Side-chain swaps in a minibinder against a Hymenobacter YCII-related domain-containing protein

Target sequence: MSLFAYLLQPAGGTLSCPEAAQAEAEILAAHFRHLQRLQVGHLLKLAGVGGQANFGMVLFEAESSAMAEAVMNADPLVSSGCMTAQCVPFQIVLQSMSTQLPNAA

Starting binder, 90 residues: SEEELELLEDIFFDVITALFKGVATGGITVSEANKILDKAHDEIMKLLDEIAKKNGKLKPKVEEKKRQLKQVKAAAKLYFEILEERRKAQ

The two are predicted to dock like this:
Amino acid sequence: MSLFAYLLQPAGGTLSCPEAAQAEAEILAAHFRHLQRLQVGHLLKLAGVGGQANFGMVLFEAESSAMAEAVMNADPLVSSGCMTAQCVPFQIVLQSMSTQLPNAA
Amino acid sequence: SEEELELLEDIFFDVITALFKGVATGGITVSEANKILDKAHDEIMKLLDEIAKKNGKLKPKVEEKKRQLKQVKAAAKLYFEILEERRKAQ
């Protein structure tokens, strides 16, 4: 098992119809289910959003780069085309495991 | 049973899906979505506790599921705000 990260960024374009808004809501709910499956499998290490939700990060374990890319491509935010992502190998250089510090960023 | 845990989890995510749709379309407010989610979460917590009472061996799994779903609830509330902001920006 190795550590991987994929970074989610907007694919561009603006959806302007009500049907598009409902489709995005369904895709977002499916994305939550995708993350929860990783969490149940003890593969998910961190998932978060940055900025005004125009940046996401998913940190997880997989057996290989090929499997990690499959996990990323199975993310409904990626497979739907709503967001683009790049999956990269990841190594933790430093990590704080303290009892919750104030949110620094 | 473990199947009951999966069913309750599925129900919780179905509620979240409906609330995401409601907020995204303007059918409900963020405040209304938060209240509905809190009520659903409380009910799911009660049902999970009943499973642990019926089968004490599942208690560690029930407690872990409760922690996971509490995190899911907090994340969903964050995204209610995001969905509302995106709707208003259109």

The site is mostly helical. Target L28, A29 and F32 offer a nonpolar surface, joined by V49 on a strand and A53 in a loop, while target E24, E26, R33, Q36 and Q39 supply charged and polar groups. The binder meets the site with helices 1 and 3. All structures and outcomes here are computed predictions, not measurements. Each round makes one or more swaps in the working design, the best binder so far.

Round 1. Variant L83→G shows a predicted loss in affinity. The helix 3 leucine rests against target L28, and with glycine the binder cannot be placed reliably. Lost nonpolar contact or a less stable helix could be responsible.

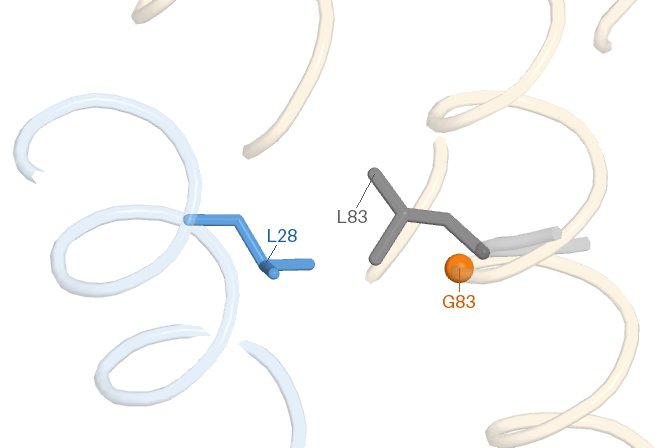
L83→G beside target L28, with the old side chain gray, the new one orange and target residues blue. Throughout, dashed lines are the polar contacts of just the one model drawn; a bond that most other predictions lack is treated as absent in the text.

Round 2. The variant with E9→W, D10→K and L78→Q is predicted to perform worse than the working design. Originally, E9 hydrogen-bonds to target Q36, D10 forms a salt bridge with target R33, and L78 grazes target V49. The variant's binding geometry is uncertain. Lysine may repel target R33, but its effect is not isolated.

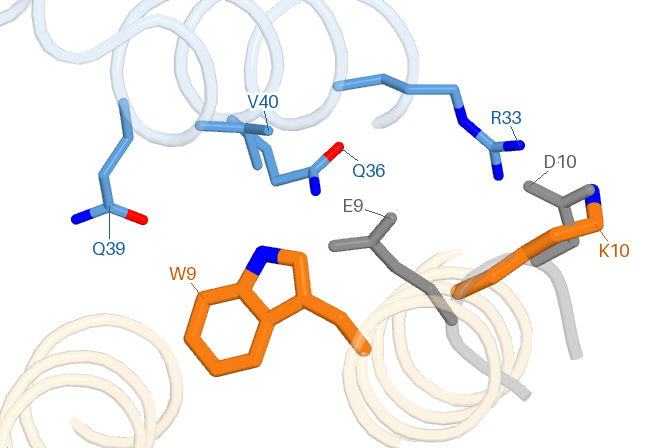
E9→W and D10→K with target R33, Q36, Q39 and V40.

Round 3. With E9→M, A76→E and I82→V, predicted binding comes out weaker. No dependable complex emerges, leaving only the old contacts as clues. Methionine cannot reproduce E9's hydrogen bond to target Q36, glutamate brings charge near target F32, and valine shortens the side chain that meets target A53.

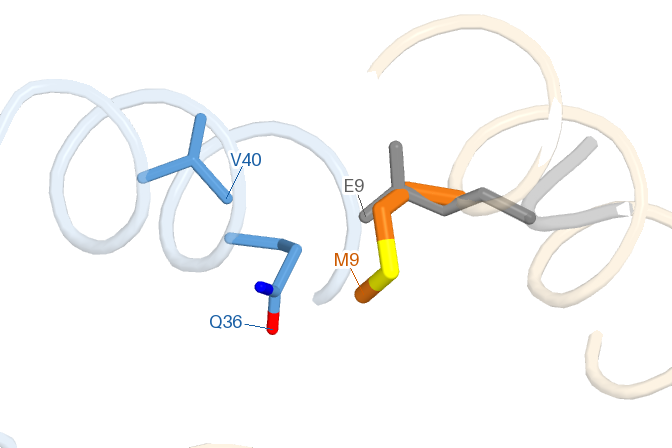
E9→M with target Q36 and V40.

Round 4. Variant Y79→W shows essentially no change in predicted affinity. The larger helix 3 ring still covers target L28, F32 and V49 and adds target A53, while binder K21 reaches target A25. The extra contact brings no evident benefit, and tyrosine stays.

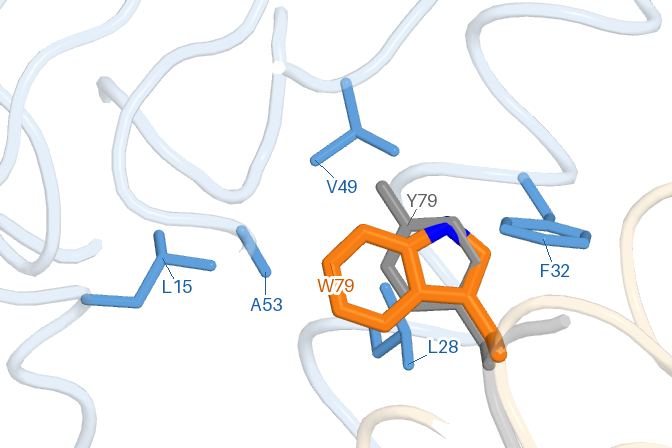
Y79→W among target L15, L28, F32, V49 and A53.

Round 5. The variant with F13→R, A24→V and A76→F is predicted to perform far worse. F13 lies against target F32, R33 and Q36, and the two alanines sit by target A21 and F32, respectively. After the swaps, no convincing placement is found. Repulsion from target R33 and crowding at the alanine positions are both plausible causes.

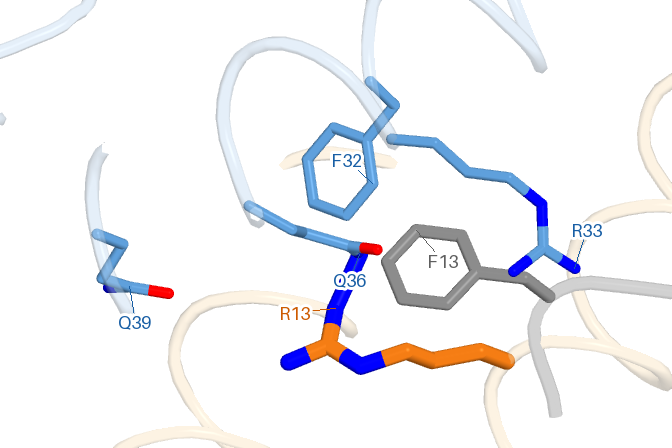
F13→R with target F32, R33, Q36 and Q39.

Round 6. With F13→M, predicted binding comes out far stronger. Methionine keeps this helix 1 position in contact with target F32, R33 and Q36, and binder I16 and A76 now settle against target F32 too. A flexible chain in place of a rigid ring may let both helices fit more closely. M13 enters the working design.

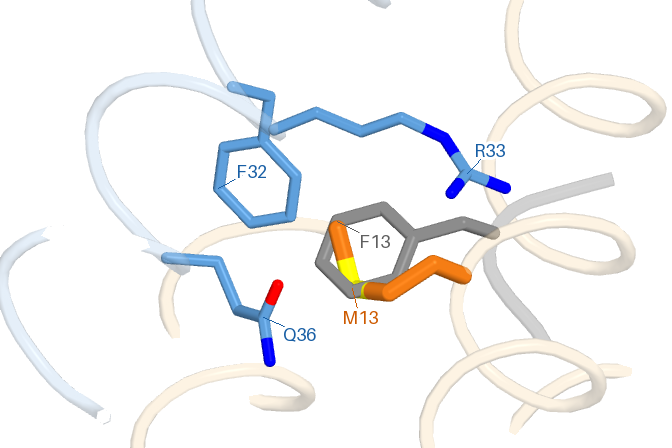
F13→M with target F32, R33 and Q36.

Round 7. Variant K65→Y shows a loss in computed affinity. The helix 3 lysine only brushes target V40, whereas tyrosine lies against it, and binder E9 gains contact with target Q36. These added contacts do not explain the loss.

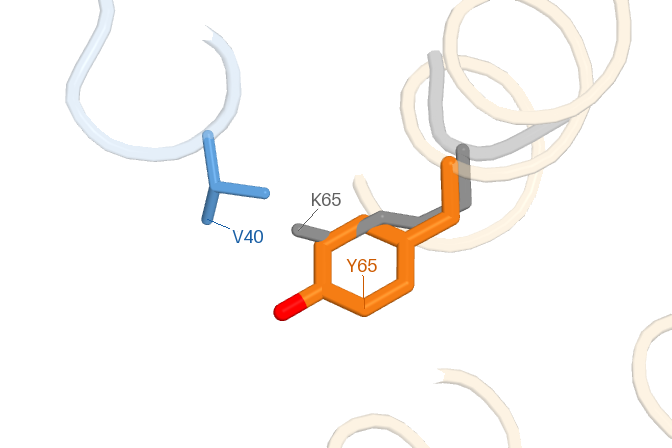
K65→Y beside target V40.

Round 8. The variant with M13→F, A24→R and Q68→K is predicted to perform far worse. R24 adds a salt bridge to target E24, but K68 loses the glutamine's hydrogen bond to the backbone of target Q39, and binder E64 leaves target H42. F13 touches the same residues as M13, yet round 6 suggests that this reversal contributes substantially.

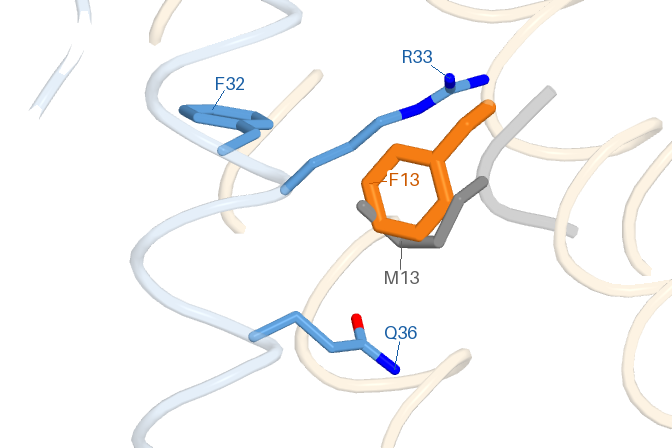
M13→F with target F32, R33 and Q36.

Round 9. With A75→S, L83→I and R86→Y, all in helix 3, modelled binding comes out far weaker. S75 and I83 retain contact with target F32 and L28, respectively. Y86 touches target L15 and hydrogen-bonds to target E24, but forfeits the arginine's salt bridge to that glutamate and its hydrogen bond to the backbone of target A53. Binder E64 also parts from target H42. The arginine's loss may matter, though the swaps cannot be separated.

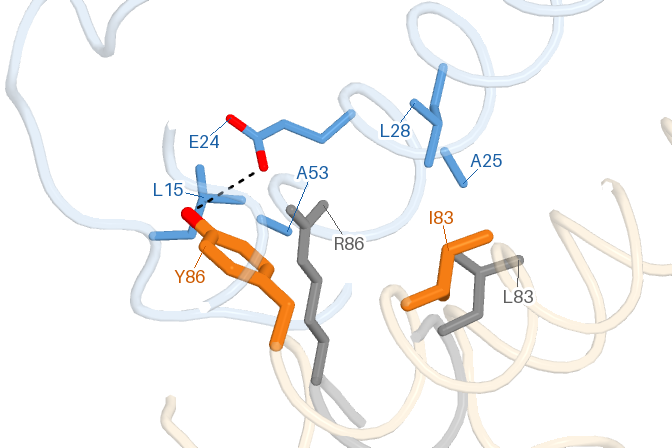
R86→Y and L83→I with target L15, E24, A25, L28 and A53.

Round 10. Variant M13→E shows a predicted loss in affinity. Glutamate still meets target R33 and Q36 but no longer target F32, and a new contact between binder V72 and target Q36 does not compensate. Methionine's nonpolar chain probably suits the aromatic ring better than a carboxylate does.

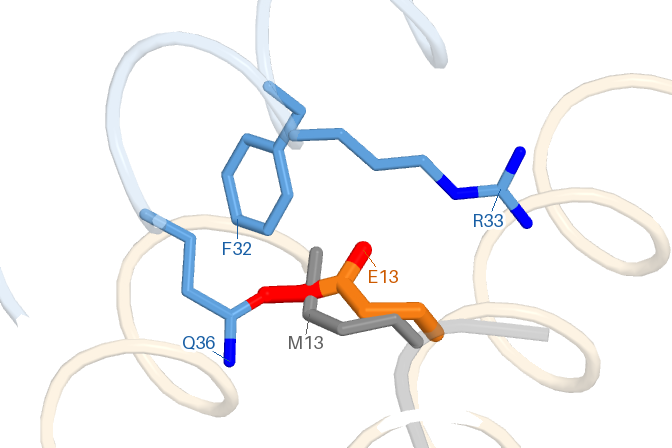
M13→E with target F32, R33 and Q36.

Round 11. The L78→Y variant is predicted to perform on par with the working design. Tyrosine turns a glancing contact between helix 3 and target V49 into a fuller one, to no apparent advantage. Leucine stays.

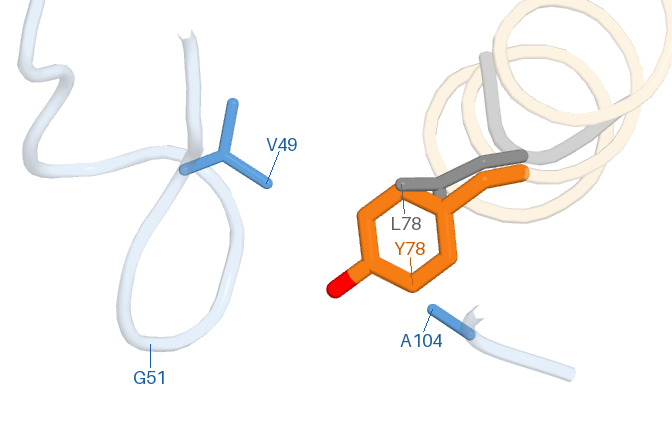
L78→Y with target V49, G51 and A104.

Round 12. With D10→Q, predicted binding comes out about equal. The salt bridge to target R33 disappears, while binder E9 and K21 gain contacts with target Q36 and Q22, respectively. The bridge seems dispensable, or its loss is offset. D10 remains.

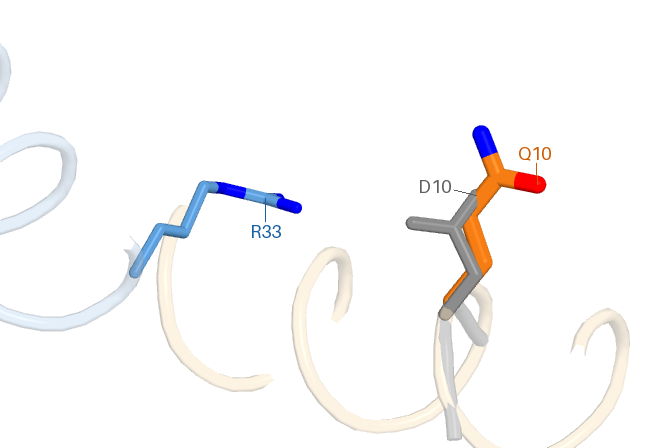
D10→Q beside target R33.

Round 13. The variant with R67→Q, K70→Y and E84→D shows a predicted gain in affinity. None of these helix 3 positions touches the target consistently, before or after. The backbone of binder Q68 gains a hydrogen bond to target Q39, suggesting an indirect effect that cannot be assigned to any one swap. All three are carried forward.

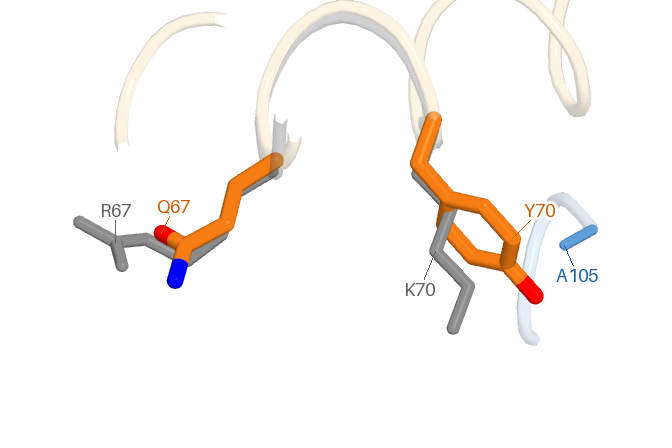
K70→Y and R67→Q with target A105.

Round 14. The Q68→N variant is predicted to perform about as well as the working design. The shorter amide still touches target Q39, although the backbone hydrogen bond to it is lost, as is the contact between binder T25 and target Q22. Glutamine stays.

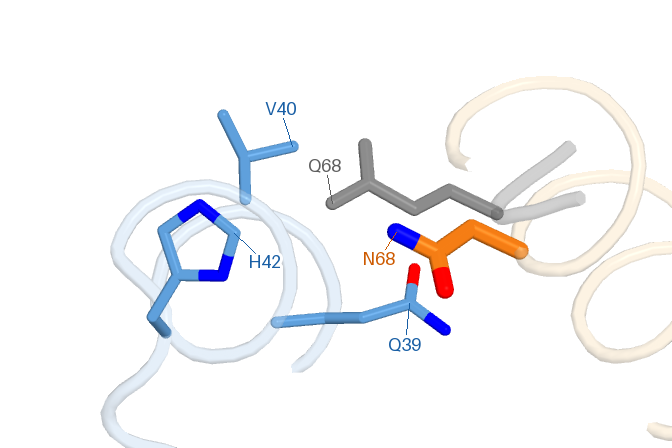
Q68→N with target Q39, V40 and H42.

Round 15. With A75→G, computed binding comes out stronger. Alanine sits against target F32, whereas glycine hardly reaches it. Removing the methyl group may give the ring room, though no new contact confirms this, and glycine usually costs helix stability. G75 joins the working design.

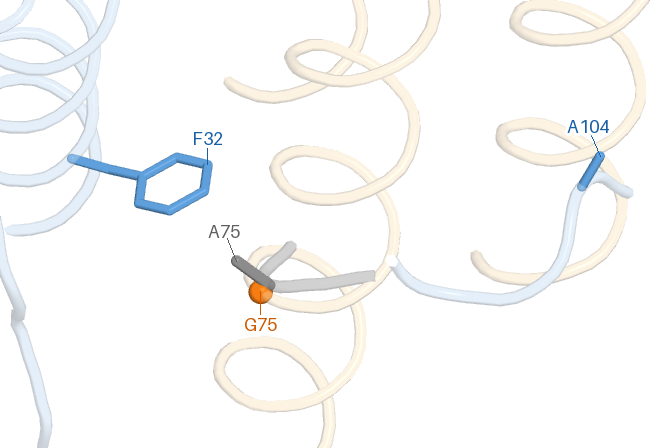
A75→G with target F32 and A104.

Round 16. The variant with E6→P, Q68→N and E85→A shows essentially no change in predicted affinity. Position 6, in helix 1, makes no lasting target contact either way, and A85 gives up a faint one with target Q52. N68 keeps its own backbone's hydrogen bond to target Q39 but loses the one to that residue's backbone. The backbone of binder M13 gains a hydrogen bond to target R33. The swaps are not kept.

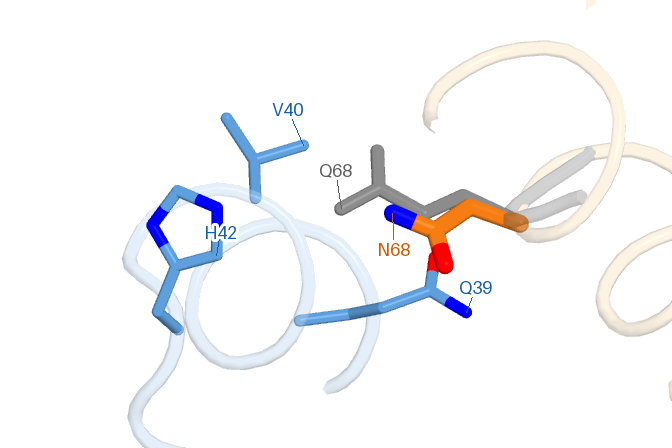
Q68→N with target Q39, V40 and H42.

The best design overall comes from round 15 and carries F13→M, R67→Q, K70→Y, A75→G and E84→D. It is predicted to bind far better than the starting binder, with a confidently modelled interface.

Final sequence: SEEELELLEDIFMDVITALFKGVATGGITVSEANKILDKAHDEIMKLLDEIAKKNGKLKPKVEEKKQQLYQVKAGAKLYFEILDERRKAQ

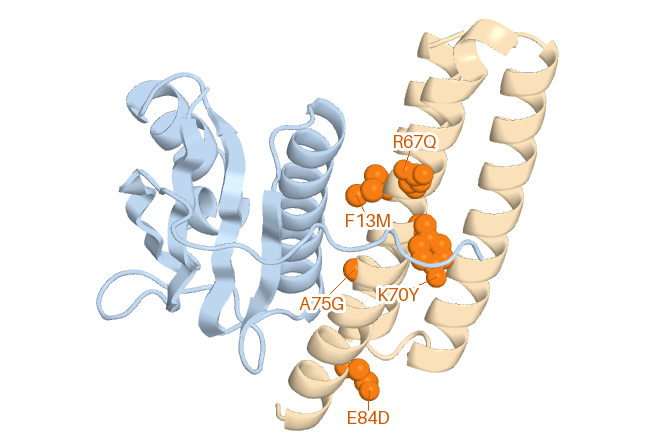
The final complex, with the target pale blue, the binder pale orange and side chains that differ from the start as orange spheres.

The predictions favor a binder that surrounds target L28 and F32 with nonpolar side chains without crowding them. The clearest preferences are flexible methionine over phenylalanine or glutamate at binder position 13, glycine over alanine at 75, and leucine over glycine at 83. Binder I16, F20, V72, A76 and Y79 complete this surface, with tryptophan tolerated at 79.

Around that core, the favored design pairs binder R86 with target E24, K21 with target E26, and D10 and D14 with target R33. Binder Q68 and Q71 hydrogen-bond to target Q39, and E64 to target H42. Some of these are negotiable, since glutamine at 10 and asparagine at 68 are each about neutral. Binder Q67, Y70 and D84 help as a group despite lacking steady target contacts.

The predictions do not reward bulk added merely for contact: larger rings at binder positions 78 and 79 gain nothing, and tyrosine at 65 is unfavorable. On the less certain evidence of combined swaps, they also discourage positive charge facing target R33, charge or bulk at binder position 76, and replacing binder R86.